Designing a nanobody against a STAS/SEC14 domain protein

An aspartate on a helix is the most distinctive residue of this site on the STAS/SEC14 domain-containing protein from Tamlana. In the starting complex, nanobody arginines pair with its charge and a tyrosine hydrogen-bonds to it. Nearby lie hydrophobic side chains and a strand carrying more acidic residues.

Target sequence: MIKALDLEIGTVKIYKSHLIVEINEGETITEVSNNILIDIADAYYPIKPFVYITNRVNSYAVNPEVYAKTSKIPNLAGFSVVSTSNLSINNAEVEKLFINKPFEIFTDLNEAIIWAENIVTKYNKII

Starting nanobody: DVQLQASGGGSVQAGGSLRLSCVASQNISSFIFMGWYRQVPGSQRERVALISNDGTQIAGSVEGRFTISRDNAKNSIYLQMNNLKPEDSAVYYCRAFKRREYWGQGTQVTVSS

A model of the two together, with the target as the first chain:
Amino acid sequence: MIKALDLEIGTVKIYKSHLIVEINEGETITEVSNNILIDIADAYYPIKPFVYITNRVNSYAVNPEVYAKTSKIPNLAGFSVVSTSNLSINNAEVEKLFINKPFEIFTDLNEAIIWAENIVTKYNKII
Amino acid sequence: DVQLQASGGGSVQAGGSLRLSCVASQNISSFIFMGWYRQVPGSQRERVALISNDGTQIAGSVEGRFTISRDNAKNSIYLQMNNLKPEDSAVYYCRAFKRREYWGQGTQVTVSS
């Protein structure tokens, strides 16, 4: 872990090639809050590829229209959701339809991290 | 609370240069990032540049013409704007992010042909 960020909407942990976002209970991710997360990612990964991991330990809502902007992030190599909640997993399956990037759902955070490392490695080899 | 004071705007002919400054009321090394945004009337603010401890990002529309930098001793960031064009005319806003975002009041840049 390179850095831990404490935000009003949640926490962001920055690693070499991935970030892990944990959104606070009861939040709604809108264009405004999603733009904050995009700006954080672009500030820490301005050149190199990275994977965005959302660790859904809390209940929160996402407006799926925000994923249009997420899909346009050039350095975003992949997006993953980690959750053990059936509701959150079902919601993530719907959200997957809105993002035009590699997208995977896991129940274990360690599996998402391994996937992120593989995705970044593959991304670099294609370039 | 973080207070931001932007300055350095003005009128310039196309091809000219300006340097914007933004002074923060706190130590900027503690911020997650700072940046410059611009807005023309009737449009949404657009990101121009970001800077953090880990690097910079420049919007594609101004790449090669604009440079962002910081001076931690002066609690300041700068936007060097070269080869200015009429479409660069806007109000330029400084932004800082710690736990939440903070905005400066903006400084007008006007580029005439």

All structures and binding effects here are computed estimates that await experimental testing. Numbering runs sequentially along each chain and follows no antibody scheme.

The aspartate is target Asp39, met by binder Tyr37 and Arg47 from the framework, Phe33 from CDR1, Leu50 from CDR2 and Arg95 from CDR3. Each variant is made from, and compared with, the best design so far, called the working design.

The first variant combines S52N and Q57I in CDR2 and ranks better. Binder Ser52 hydrogen-bonds to the backbone of target Ala43, whereas Asn52 only grazes Ala43 and Tyr44. Binder Ile57, however, rests against target Asp42, which the glutamine hardly reaches. That packing may outweigh the lost hydrogen bond, and both mutations are kept.

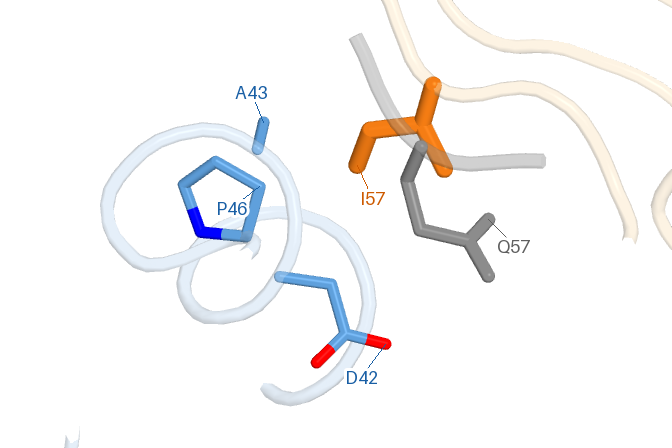
Q57I beside target Asp42, Ala43 and Pro46, with the old side chain gray, the new one orange and target residues blue. The close-ups each come from a single predicted structure, whose polar contacts are dashed; some don't hold up in repeat predictions, and the text doesn't count them.

With N52L and R100S, predicted binding is greatly reduced. No reliable pose emerges, so only the old contacts offer clues. Serine cannot replace the salt bridge from CDR3 Arg100 to target Glu8, and leucine removes a polar group near target Ala43. Either could matter.

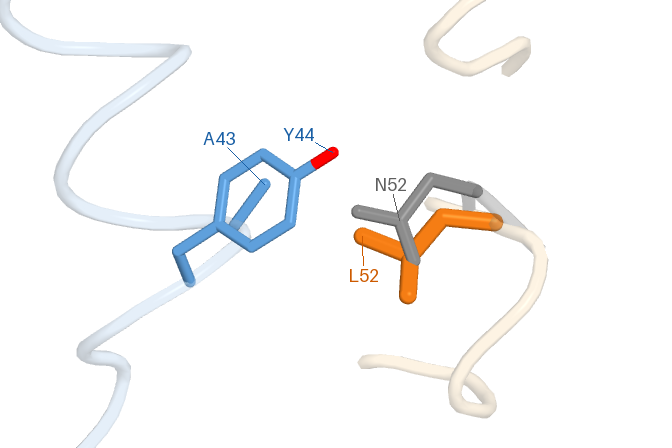
N52L beside target Ala43 and Tyr44.

F31L with D54E improves predicted binding and becomes the working design. Binder position 31, in CDR1, has no lasting target contact with either side chain. In CDR2, Glu54 lies against target Tyr44, which the shorter aspartate only brushes. The extra reach plausibly helps, although an indirect effect of F31L remains possible.

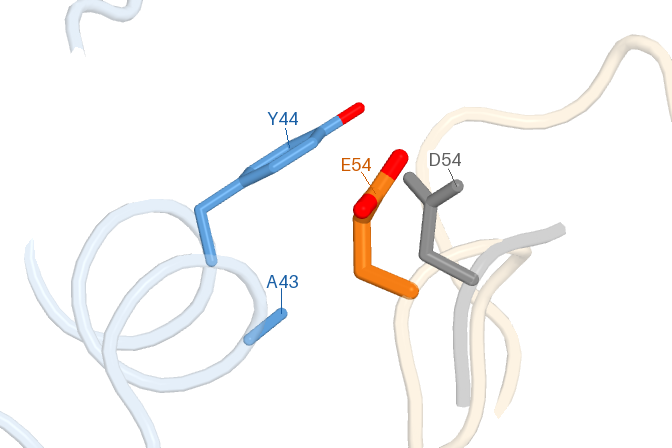
D54E beside target Ala43 and Tyr44.

The variant carrying N52D and K98L ranks far worse, and its placement is uncertain. In the current working design, binder Asn52 sits against target Ala43 and hydrogen-bonds to its backbone. Aspartate lacks the amide's hydrogen-bond donor and adds negative charge near an acidic surface. CDR3 Lys98 only skims target Asp6 and Leu7, but its positive charge may be useful there.

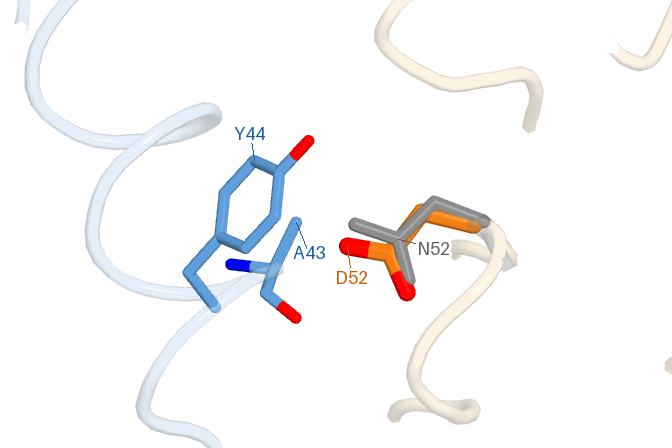
N52D, overlaid on the earlier pose, near target Ala43 and Tyr44.

Pairing I32R with F97S sharply reduces predicted binding and leaves no dependable pose. Binder Ile32 in CDR1 normally contacts target Leu5, while Phe97 in CDR3 covers target Leu7 and Ile36. Offering charged and polar side chains to this hydrophobic patch is a likely cause.

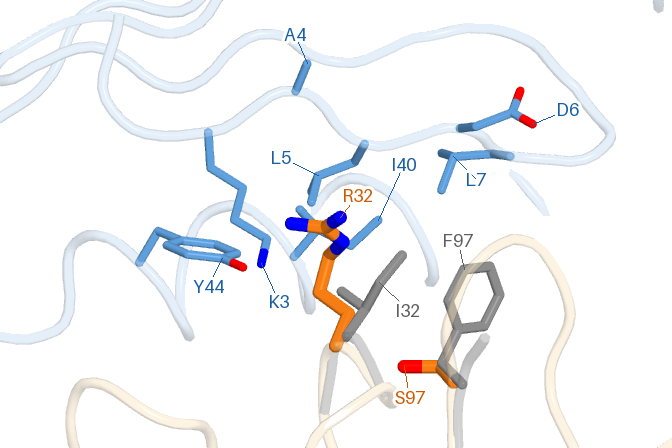
I32R and F97S, overlaid on the earlier pose, near target Leu5, Leu7, Ile40 and Tyr44.

F33N together with N52L ranks far worse, again without a trustworthy complex. The binder gives up the Phe33 ring that lies over target Asp39 and Ile40, along with the Asn52 hydrogen bond to target Ala43. Both variants containing Leu52 fare badly, though neither isolates it.

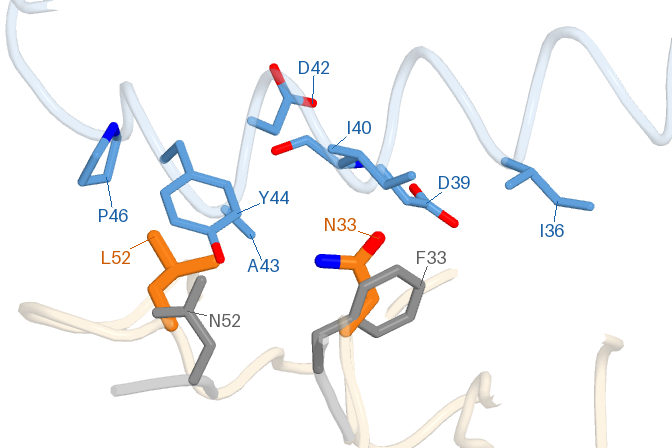
F33N and N52L, overlaid on the earlier pose, near target Asp39, Ile40 and Ala43.

Next come N52S and F97V, and predicted binding is improved. The restored Ser52 has only slight contact with target Ala43. Val97 loses the phenylalanine's contact with target Leu7 and scarcely reaches Ile36, against which binder Glu101 now settles. Packing also disappears between binder Arg47 and target Asp42, and between binder Ile57 and target Pro46. These changes, mostly losses, do not explain the gain. Both mutations enter the working design.

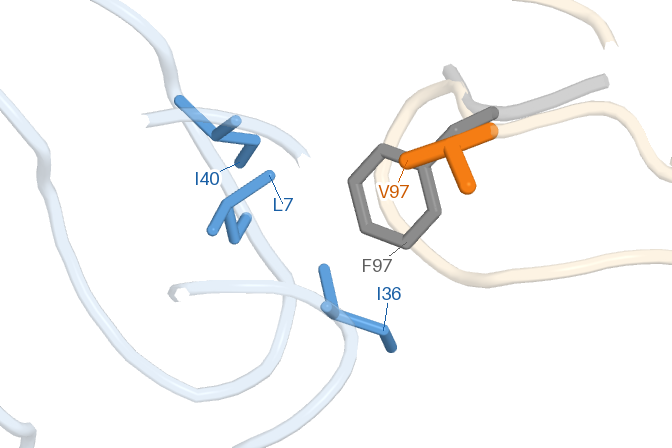
F97V beside target Leu7, Ile36 and Ile40.

Introducing I32F and E54Y makes the design rank far worse. Binder Ile32 contacts target Leu5 and Ile40; Phe32 leaves Ile40, spreads along Leu5, Asp6 and Leu7, and gains a backbone hydrogen bond to Tyr44. Binder Tyr54 keeps target Tyr44 and also reaches Ile2. Added contacts evidently do not guarantee a better design, and the rings may be too bulky here.

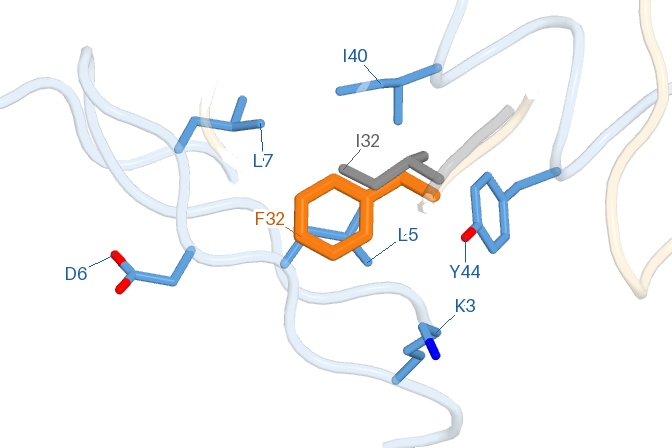
I32F beside target Leu5, Asp6, Leu7, Ile40 and Tyr44.

S29N plus S52N leaves predicted binding essentially unchanged. Binder position 29 in CDR1 makes no consistent contact before or after, and Asn52, like serine, touches the target only lightly around Ala43. Binder Arg47 regains packing against target Asp42 without evident benefit, and the working design stands.

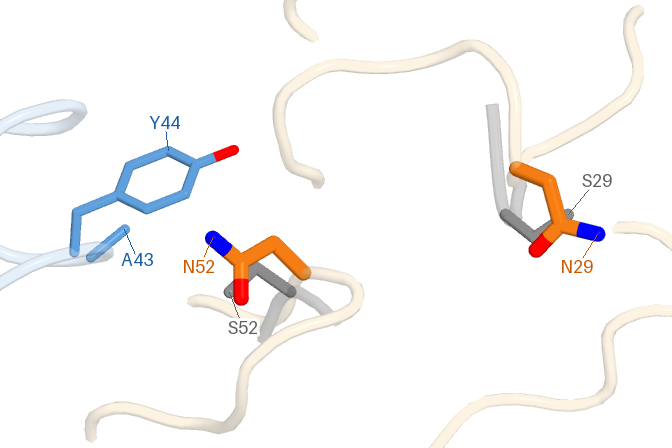
S52N and S29N, shown with target Ala43 and Tyr44.

The F33L and E54L variant ranks about level and is not adopted. Binder Leu33 preserves the contacts with target Asp39 and Ile40, and Leu54 stays against target Tyr44, although binder Arg99 loses its packing with target Asp6. This suggests that position 33 needs hydrophobic bulk more than aromaticity, and that position 54 can do without a charge.

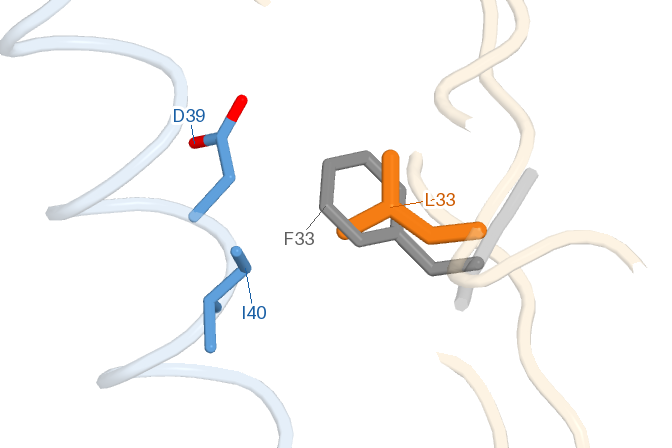
F33L beside target Asp39 and Ile40.

After R99K and E101K in CDR3, predicted binding falls steeply, and no convincing pose is found. Binder Arg99 lies along target Asp6, Leu7 and Glu8, with a salt bridge to Asp6 and a backbone-to-backbone hydrogen bond to Glu8. Lysine keeps the charge but lacks the flat guanidinium group, while E101K reverses a charge beside target Ile36. Extra positive charge is apparently not enough, even at an acidic site.

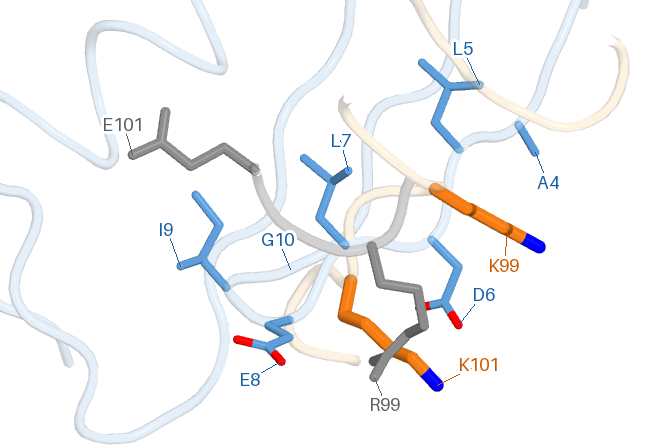
R99K and E101K, overlaid on the earlier pose, near target Asp6, Leu7 and Glu8.

E54D with V97L makes little difference to the ranking, so neither is kept. Binder Asp54 draws back from target Tyr44, while Leu97 reaches target Ile36 and Ile40 more fully than valine does. A loss and a gain may cancel, or both may be minor.

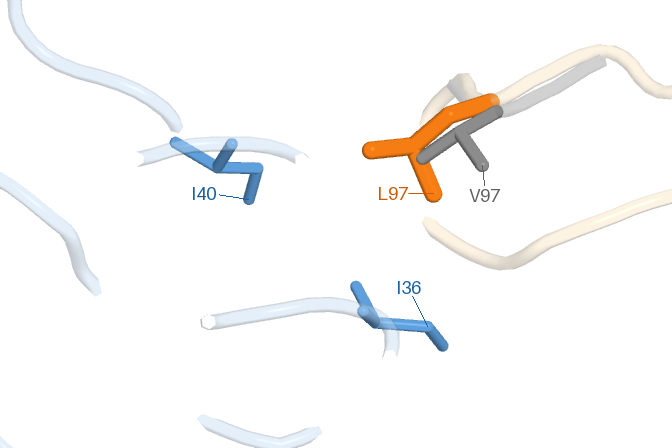
V97L beside target Ile36 and Ile40.

Combining I32V and R99H reduces predicted binding. Binder Val32 retains target Leu5 and Ile40 and adds a backbone hydrogen bond to Tyr44. Binder His99 keeps the backbone pairing with target Glu8, but trades the arginine's salt bridge and packing for a hydrogen bond to the backbone of Asp6. That trade is the likelier cause.

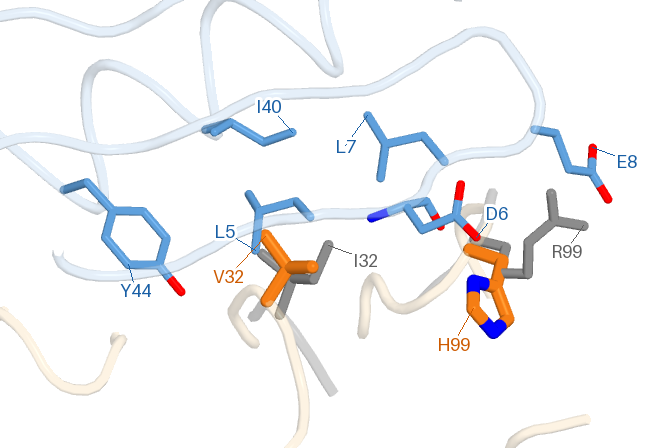
R99H and I32V beside target Leu5, Asp6, Glu8 and Ile40.

A variant with L50P and K98A ranks far worse. Pro50 loses the leucine's contact with target Asp39, and the hydrogen bond from binder Tyr37 to Asp39 vanishes too, perhaps because proline distorts the local backbone. Binder Ala98 stays at the fringe of target Asp6 and Leu7, but the missing charge could contribute.

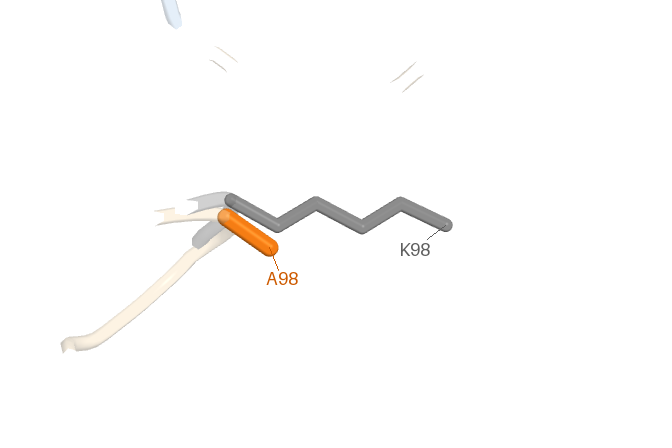
K98A, with no target residue near enough to be drawn.

When E54F accompanies K98L, predicted binding is greatly reduced. Binder Phe54 keeps target Tyr44 and adds Ile2, and Leu98 is as peripheral as the lysine, so the contacts give no clear reason. Every variant with a ring at position 54 or without Lys98 ranks far worse, which makes both mutations suspect.

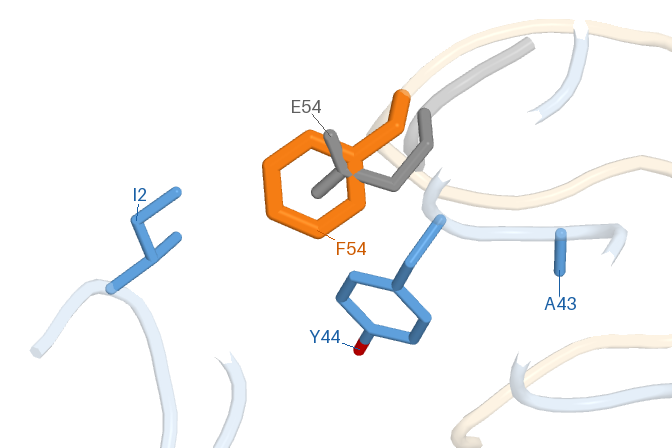
E54F beside target Ile2, Ala43 and Tyr44.

I57L and R100M yield no appreciable change in rank and are set aside. Binder Leu57 contacts target Pro46 as well as Asp42, and binder Ile32 gains contacts with target Leu7 and Tyr44. Meanwhile, Met100 loses the salt bridge to target Glu8, and binder Arg99 packs less extensively along the strand. The Glu8 salt bridge seems dispensable, at least alongside these gains.

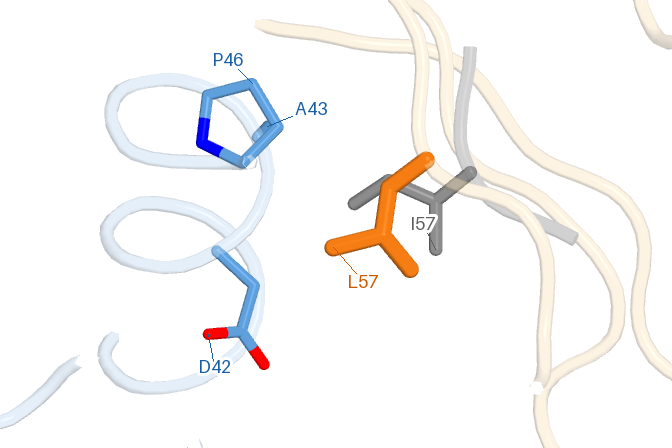
I57L beside target Asp42, Ala43 and Pro46.

With I32F and E101V, the design ranks far worse. Binder Phe32 again leaves target Ile40, this time for Lys3, Leu5 and Leu7, and binder Arg99 loses packing against target Asp6 and Glu8. Binder Val101 still contacts target Ile36. The ring may unsettle the fit between strand and helix, though removing the Glu101 charge could also matter.

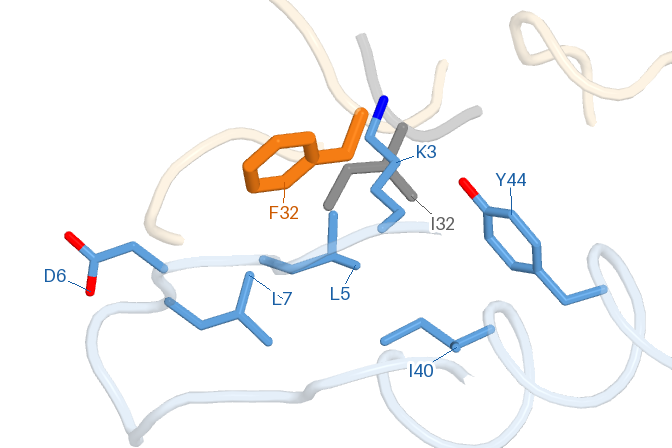
I32F beside target Lys3, Leu5, Leu7 and Ile40.

The best design overall is the one reached through N52S and F97V. It differs from the start by F31L, D54E, Q57I and F97V, with position 52 back at serine. It ranks far better than the starting nanobody, and its interface is predicted with confidence.

Final nanobody: DVQLQASGGGSVQAGGSLRLSCVASQNISSLIFMGWYRQVPGSQRERVALISNEGTIIAGSVEGRFTISRDNAKNSIYLQMNNLKPEDSAVYYCRAVKRREYWGQGTQVTVSS

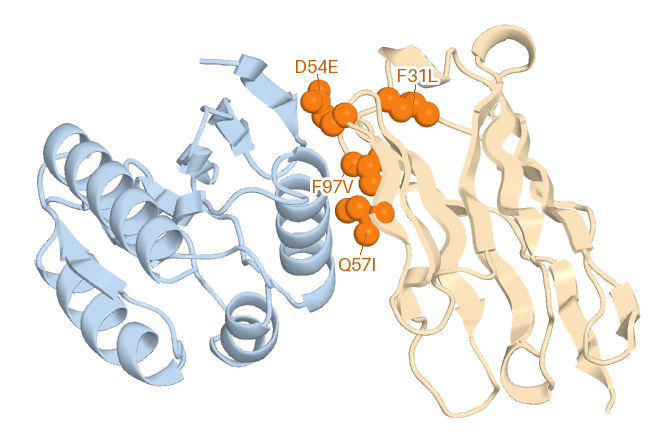
The final complex, with the target pale blue, the binder pale orange and side chains that differ from the start as orange spheres.

The predictions favor a binder that surrounds target Asp39 with Arg47, Arg95, Tyr37 and Leu50, plus phenylalanine or leucine at position 33. The case for those arginines and the tyrosine rests on modelled contacts alone, since they are never mutated. Along the target strand, binder Arg99 is favored for its packing and its salt bridge to Asp6, while Arg100 appears more negotiable.

Elsewhere on the binder, the predictions favor isoleucine at 32 to span target Leu5 and Ile40, glutamate or leucine at 54 to reach target Tyr44, and isoleucine or leucine at 57 against target Asp42. Serine or asparagine suits 52, valine or leucine suits 97, and Lys98 and Glu101 are best retained. Because mutations come in pairs, the cautions are inferences too: avoid rings at 32 and 54, proline at 50, leucine or aspartate at 52, replacements for Arg99, and polar side chains at 32, 33 and 97.